# A nanobody against a bacterial DsrE family protein: the interface, change by change

Target, a bacterial DsrE family protein: MKKVAVVVRDPGRQYEALRSALGCLLEDHQVSYVVLHEEIKPDEAFSDNLGFLEEMEGRRYSNNPANAEKYDFTLLGLPEIGELLREQEIIIPF

Starting binder, a 113-residue nanobody (VHH): EVQLVESGGGVVQPGGSLRLSCVASRISSVIYSMAWYRQTPGNQRDWLATILRDGEPYYADSVKGRFTVSRDNAKNTVYLQMNSLRPEDTALYYCRDNLYLYWGQGTLVTVSS

Predicted complex (target, then binder):
Amino acid sequence: MKKVAVVVRDPGRQYEALRSALGCLLEDHQVSYVVLHEEIKPDEAFSDNLGFLEEMEGRRYSNNPANAEKYDFTLLGLPEIGELLREQEIIIPF
Amino acid sequence: EVQLVESGGGVVQPGGSLRLSCVASRISSVIYSMAWYRQTPGNQRDWLATILRDGEPYYADSVKGRFTVSRDNAKNTVYLQMNSLRPEDTALYYCRDNLYLYWGQGTLVTVSS
Repeated sequence: MKKVAVVVRDPGRQYEALRSALGCLLEDHQVSYVVLHEEIKPDEAFSDNLGFLEEMEGRRYSNNPANAEKYDFTLLGLPEIGELLREQEIIIPF
Repeated sequence: EVQLVESGGGVVQPGGSLRLSCVASRISSVIYSMAWYRQTPGNQRDWLATILRDGEPYYADSVKGRFTVSRDNAKNTVYLQMNSLRPEDTALYYCRDNLYLYWGQGTLVTVSS
């Protein structure tokens, strides 16, 4: 059981990063899915997997306010995301 | 660990105003991003507003123009000024620390004629 952050800045890899976060939750880790800069464009599979993330008590953060308003991400500014990442044992970048 | 206490809830008539406060204690550093939510019975908590550490505010469309979030870092306090209140604003109002995800106990707002 470790604190894991999955951090994605490449919008083309947002879904791949989400699946990686779910894989870490299945390994009984505390997981934060962090989407930087770009609003997600969820299709049905993406939305289903966000639902699974929430059900498994995964956390989702973004510095983009559209993700917070539209998709229930927790809004943090970049300095606060930095503080979050300093507390993680594993950081998986995308 | 952060402890959050909301206050300022009460009963107001439609069109009235209330100012909610959220005081943070047991802080070893500055307060980071803070958010306000509300909840009606049987429903999930709805996000209303977030204020970043630098004071930049963000609002849900449902409250934009009526609600204003602000902060006083010297007092470790975040405020929600609620104007033009409507019966559908009746809810339990919570503040939350967005970095560590601690919640307050909530303060009740009732808007009725």

The site centers on a target loop that includes T74, L75, L76 and G77. On one side lie the helical residues P65, A68 and E69. On the other, a helix presents three acidic side chains, E80, E83 and E87, together with L84. The strand residues R59 and Y61 complete the surface.

In the starting design, the binder's CDR1 sits by target E80 and E83, and its CDR2 spans target P65, L75, G77 and E80. CDR3 meets the loop, the acidic helix and the strand, while framework residues W47 and D61 lie beside target E69.

All structures and effects on binding described here come from computation, and none has been observed in an experiment. Numbering is sequential along each chain and follows no antibody scheme. Changes are always in the binder, and each mutant is built on and compared with the current lead, initially the starting design.

## CDR2 and CDR3 along the central loop

R53S/N98Q is computed to be unfavorable. In CDR2, S53 keeps the backbone hydrogen bond that R53 makes to target E80 and adds a side-chain bond to it. In CDR3, Q98 still rests against target T74 but lacks the hydrogen bond from N98 to the backbone of target L75. That loss may outweigh the gain, although the two changes cannot be separated here.

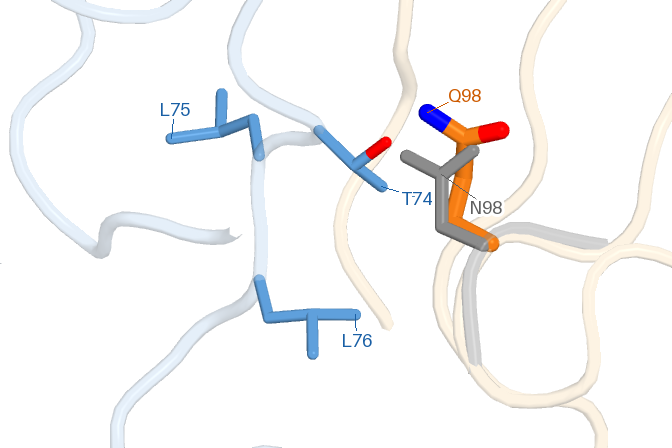
N98Q beside target T74, L75 and L76, with the old side chain in gray, the new one in orange and the target's residues in blue. Only one of the repeated predictions is pictured each time, with dashes for its possible hydrogen bonds; some don't hold up in repeat predictions, and the text doesn't count them.

L52D/Y58L, both in CDR2, is computed to be strongly unfavorable. In the lead, L52 lies against target G77, and Y58 covers target P65 and L75. The mutant cannot be placed reliably on the target, so its contacts are unknown. An aspartate near target E80 could be repelled, but the change at 58 may also contribute.

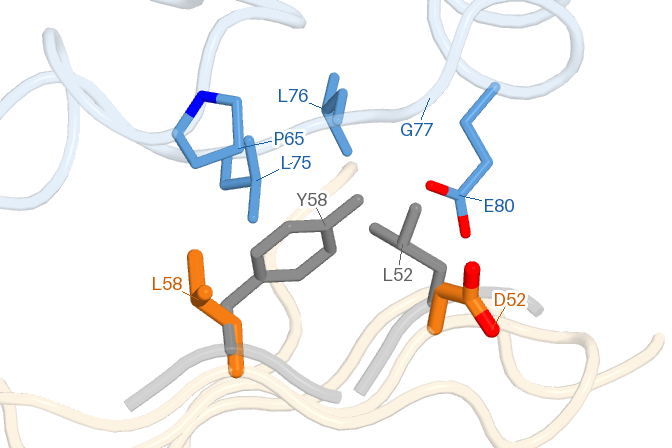
Y58L and L52D, with target P65, L75, L76, G77 and E80.

Y58V/N98Q is computed to be favorable and becomes the current lead. V58 touches the same nonpolar target residues as the tyrosine, P65 and L75, while Q98 keeps target T74 and gives up the bond to the L75 backbone. Framework W47 now reaches target A68 and L75. Binder L52 loosens from target G77, and binder R53 trades its backbone bond to target E80 for simple contact. The smaller valine may let the framework settle closer, though this mutant alone cannot apportion the credit.

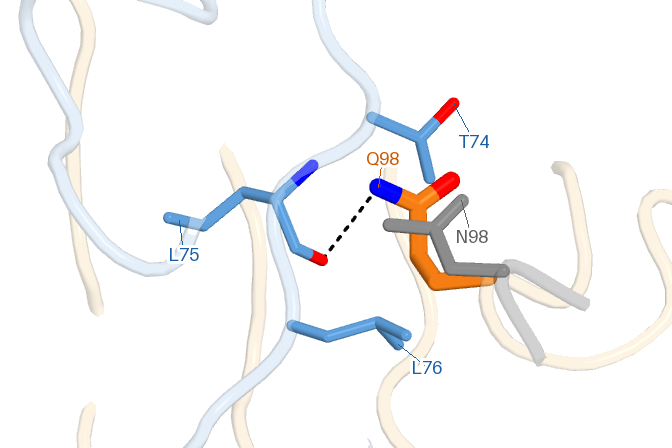
N98Q with target T74, L75 and L76.

R53S on its own is computed to be neutral, and the lead keeps its arginine. In this lead, R53 lies against target E80 and forms a salt bridge with target E83. Serine retains only the E80 contact, which suggests that this salt bridge adds little overall.

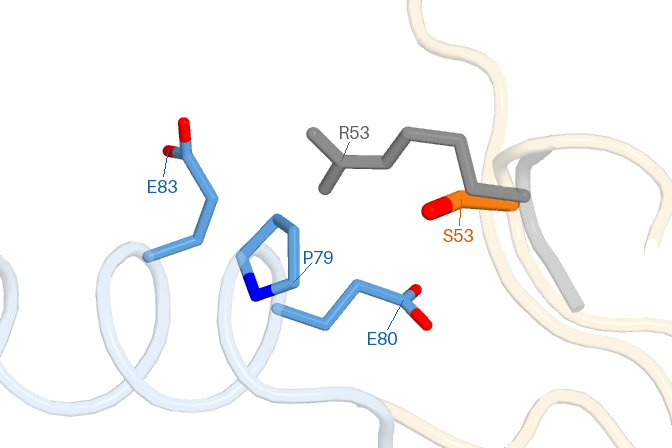
R53S near target P79, E80 and E83.

Restoring the asparagine with Q98N is computed to be unfavorable. The binder takes a different pose, in which residue 98 leaves target T74, hydrogen-bonds to the backbone of target E69 and lies along target K70, Y71 and D72. With V58 present, glutamine therefore seems to help hold the binder in register. Since N98Q also belongs to the unfavorable R53S/N98Q pair, its value appears to depend on the surrounding sequence.

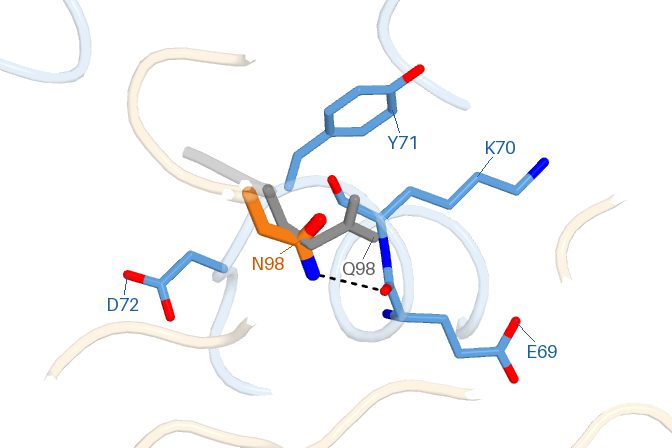
Q98N with target E69, K70, Y71 and D72, the old binder laid onto the new pose.

## The loops facing the acidic helix

S33T/L99H is computed to be strongly unfavorable. In the lead, S33 of CDR1 hydrogen-bonds to target E80 through both backbone and side chain. L99 of CDR3 touches target L84 and makes a backbone bond to target Y61. No dependable pose emerges for the mutant. Threonine keeps the hydroxyl but adds a methyl that could crowd it, while histidine puts a polar ring at a greasy contact, and either could be responsible.

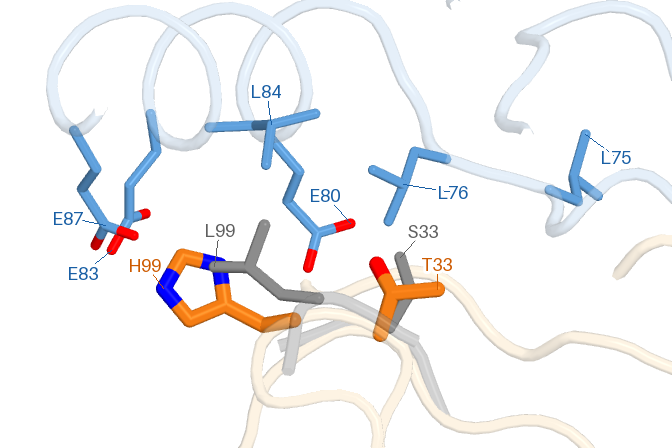
L99H and S33T laid onto the earlier design's pose, with target L75, L76, E80, E83, L84 and E87.

For the CDR1 pair Y32R/S33K, the computed effect is also very unfavorable. The lead's Y32 lies against target E80 and E83 and hydrogen-bonds to the latter, next to the bonds from S33 to E80. Positive side chains look like a natural match for these glutamates, yet the mutant's placement is uncertain. Charge alone is evidently insufficient, perhaps because a long lysine cannot reproduce the serine's short-range bonding.

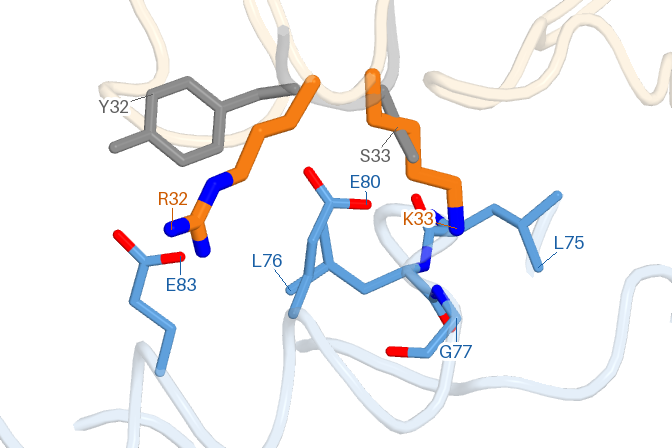
S33K and Y32R laid onto the earlier design's pose, with target L75, L76, G77, E80 and E83.

R53F/R96Y is computed to be highly unfavorable. It removes the arginine that pairs with target E83 and the CDR3 arginine that hydrogen-bonds to target T74, and no credible complex results. Because serine is tolerated at 53, the lost salt bridge is an unlikely explanation by itself. The bulk of the new rings or the loss of R96 is more plausible.

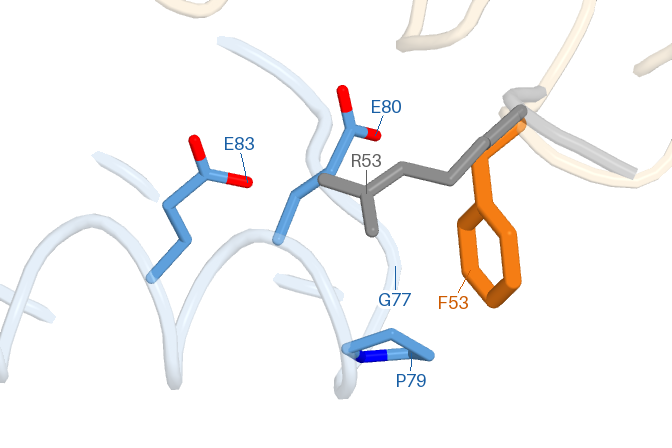
R53F laid onto the earlier design's pose, with target G77, P79, E80 and E83.

## Around target T74, L75 and G77

The single change L52T is computed to be strongly unfavorable. The lead's L52 only grazes target G77, and threonine makes no consistent contact with the target. So small a difference does not explain so large an effect. Leucine may support the shape of CDR2, a role that would also fit the result for L52D/Y58L.

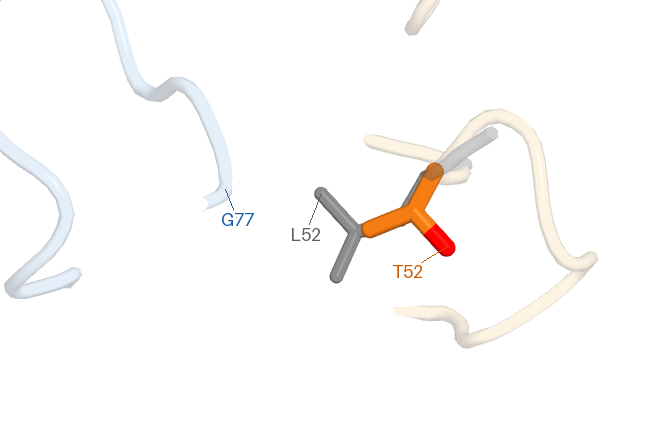
L52T beside target G77.

Q98V, too, is computed to be very unfavorable. Valine keeps the contact with target T74 and adds one with target L76, but other parts of the interface come loose. Binder R53 no longer lies against target E80, and binder L99 loses both target L84 and its backbone bond to target Y61. A side chain that branches next to the backbone may distort CDR3, costing more than the new nonpolar contact returns.

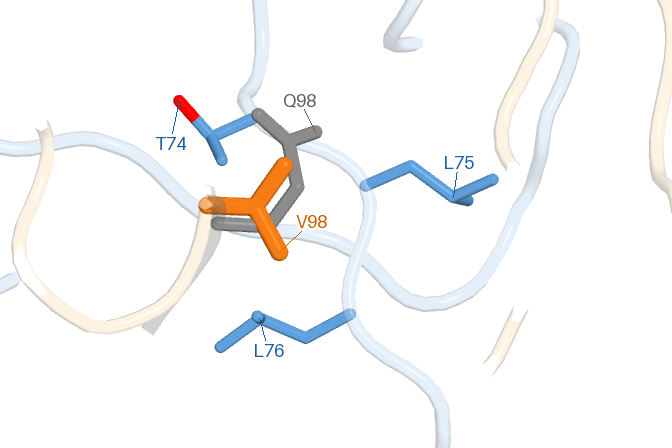
Q98V with target T74, L75 and L76.

Combining S33T/R96F is computed to be strongly unfavorable. These positions hydrogen-bond to target E80 and T74, respectively, and the mutant has no well-defined pose. Phenylalanine has no side-chain donor to offer T74, and threonine again replaces the compact serine. Each position has already changed in another heavily penalized pair, so both remain suspect.

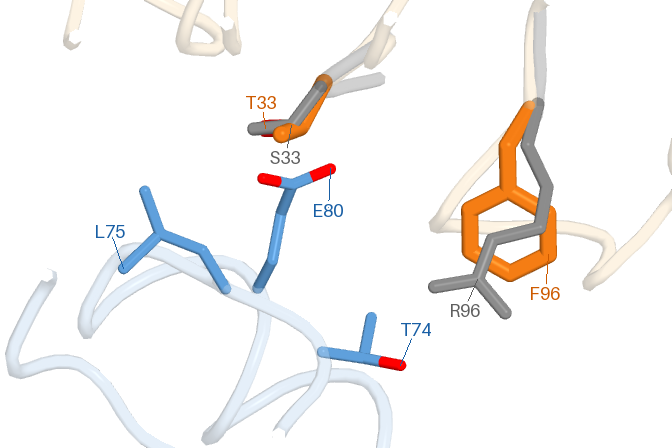
S33T and R96F laid onto the earlier design's pose, with target T74, L75 and E80.

V58M/R96N is computed to be unfavorable by a wide margin. The lead's valine sits against target P65 and L75 and its arginine bonds to target T74, whereas the mutant's position on the target is unresolved. Methionine is nonpolar but longer and more flexible than valine. Asparagine can donate a hydrogen bond, but it lacks arginine's charge and may be too short to reach.

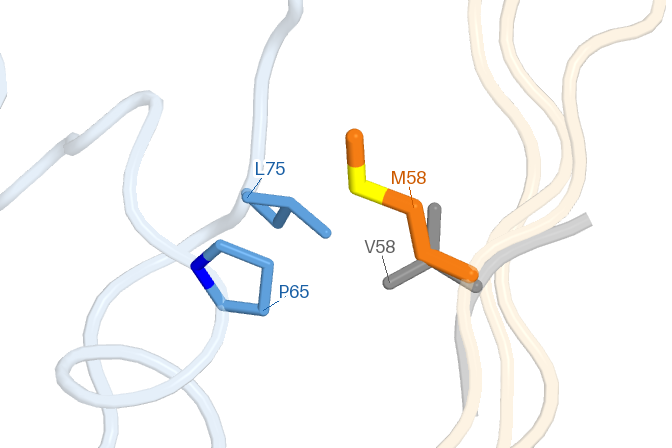
V58M with target P65 and L75.

## The flanks and center of the site

V58L/Y100F is computed to be unfavorable. Leucine preserves the contacts with target P65 and L75. In CDR3, Y100 lies against target E87 and hydrogen-bonds to it, while F100, lacking the hydroxyl, has no lasting hold on the target. Binder L99 also loses its backbone bond to target Y61. The contacts point toward position 100, although a cost from leucine cannot be excluded.

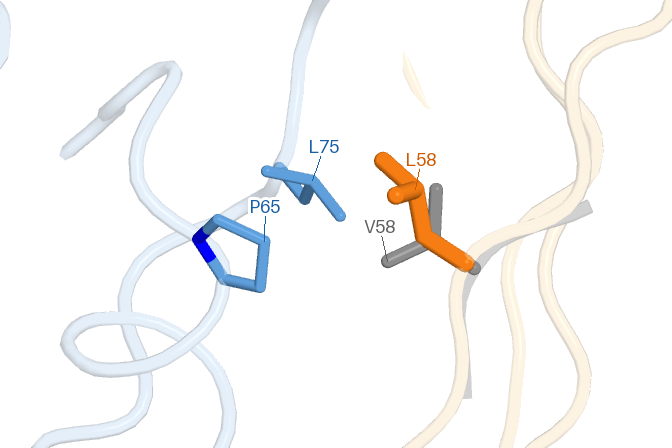
V58L with target P65 and L75.

With T50D/L101M, the computed outcome is strongly unfavorable. In the lead, T50 of CDR2 rests against target L75, and L101 of CDR3 lies across target R59, Y61 and T74. The mutant yields no trustworthy pose. Burying a carboxylate against a leucine is usually costly, which makes T50D the likelier cause, but the methionine is not tested separately.

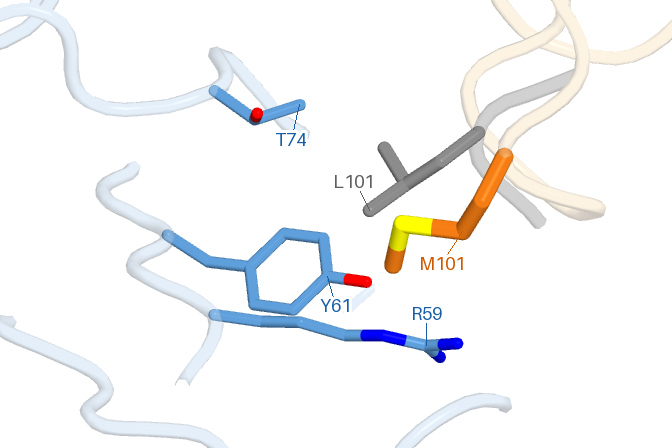
L101M laid onto the earlier design's pose, with target R59, Y61 and T74.

T50N/R96S is likewise computed to be very unfavorable. It alters the residues that meet target L75 and T74, and the binder again has no reliable placement. Asparagine lacks threonine's methyl for the leucine, and serine has little of arginine's reach. Aromatic and small polar replacements of R96 have now all fared badly, though always alongside another change.

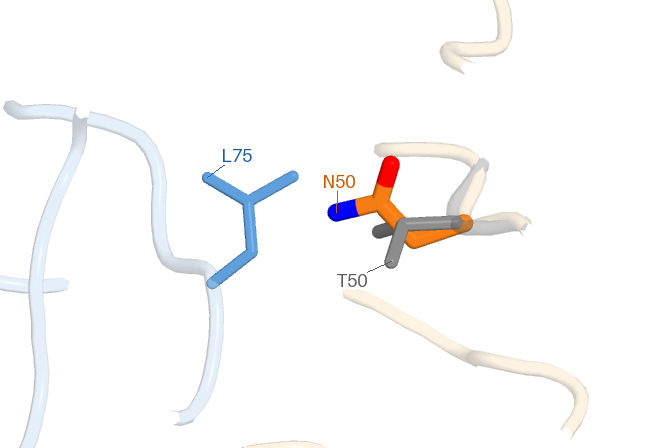
T50N laid onto the earlier design's pose, with target L75.

S33K/V58T is computed to be severely unfavorable. Lysine replaces the serine bonded to target E80, and threonine, though shaped like valine, brings a hydroxyl to the nonpolar target P65 and L75. The modelled complex is too uncertain to show which matters more. The result is consistent with a need for a small residue at 33, a nonpolar one at 58, or both.

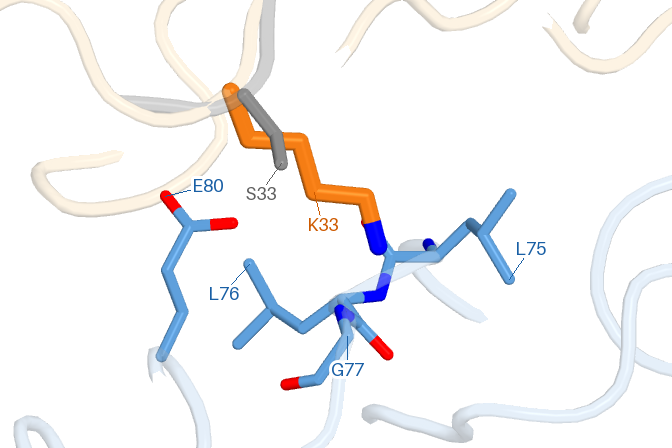
S33K laid onto the earlier design's pose, with target L75, L76, G77 and E80.

## Target E80, E83 and E87

Y32N/R53S is computed to be favorable and becomes the current lead. N32 only brushes target E80, giving up the tyrosine's contact and hydrogen bond with target E83. S53 stays against target E80 without the salt bridge to E83, and binder Y100 keeps its hydrogen bond to target E87 but no longer lies against it. Since R53S alone is neutral in the same background, the gain seems to come from Y32N, by itself or together with the serine. The contacts, all losses, do not explain it, though relief of crowding beside the helix is one possibility.

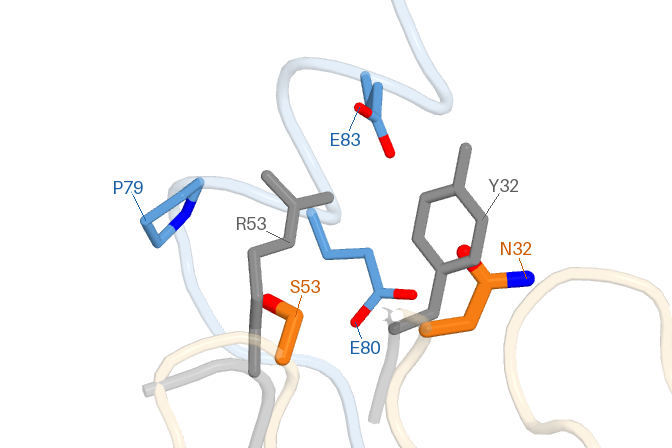
R53S and Y32N near target P79, E80 and E83.

Y100R is computed to be favorable and is carried forward. Where tyrosine hydrogen-bonds to target E87, arginine forms salt bridges with both E83 and E87. These glutamates lie about a helical turn apart, a spacing that suits a long side chain with a broad, positive tip. The preceding changes may also have freed E83 for this pairing. Binder L99 shifts from target L84 and Y61 toward L76, and binder L101 leaves target T74, losses that the charge pairing apparently outweighs.

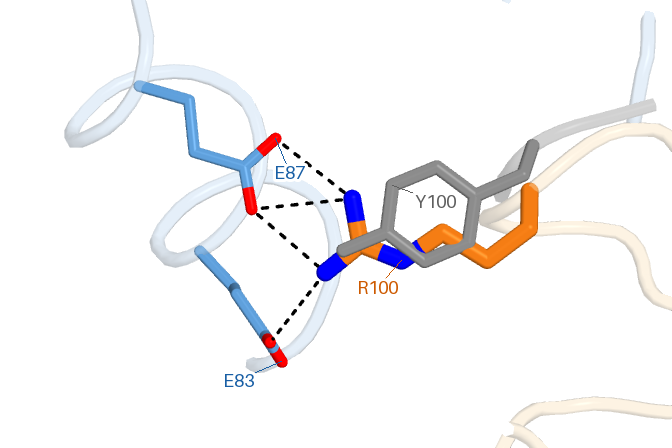
Y100R with target E83 and E87.

## What this target wants from a binder

The best design overall carries Y32N/R53S/Y58V/N98Q/Y100R. It is computed to be far more favorable than the start, and its interface is predicted with confidence.

Its sequence is: EVQLVESGGGVVQPGGSLRLSCVASRISSVINSMAWYRQTPGNQRDWLATILSDGEPVYADSVKGRFTVSRDNAKNTVYLQMNSLRPEDTALYYCRDQLRLYWGQGTLVTVSS

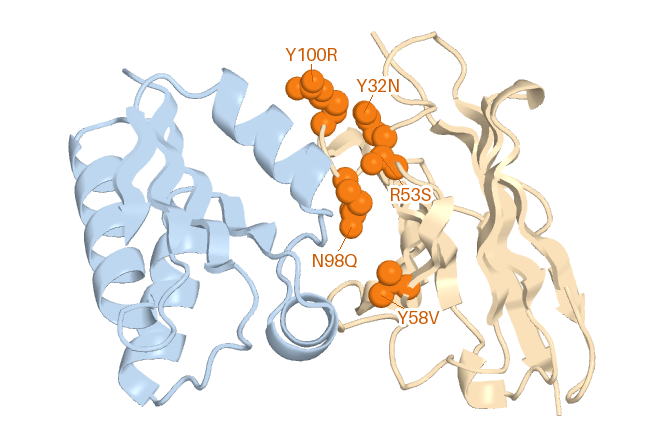
The whole final complex, with the target in pale blue, the binder in pale orange and the side chains that differ from the start as orange spheres.

The predictions favor compact, largely nonpolar coverage of target L75 and its neighbors P65 and A68, supplied by binder W47, T50 and V58. At target T74, they favor a long hydrogen-bond donor, R96, alongside Q98, which does better than asparagine or valine when V58 is present. Binder L99 lies against target L76 and E83, and binder L101 against target R59. Binder D61 makes a backbone bond to target E69 despite their like charges, a pairing that no mutant tests.

On the acidic helix, the predictions favor a small hydrogen-bonding serine at binder position 33 for target E80, and an arginine at position 100 to span target E83 and E87. Positions 32 and 53 do well with the small polar pair of asparagine and serine, so preserving every contact with this helix appears unnecessary.

The clearest changes to avoid are L52T and Q98V, each computed to be strongly unfavorable alone, even though L52 hardly meets the target. On the weaker evidence of paired changes, the predictions also argue against enlarging S33, replacing R96, putting more polar residues at 50, 58 or 99, and leaving position 100 without a polar group for target E87.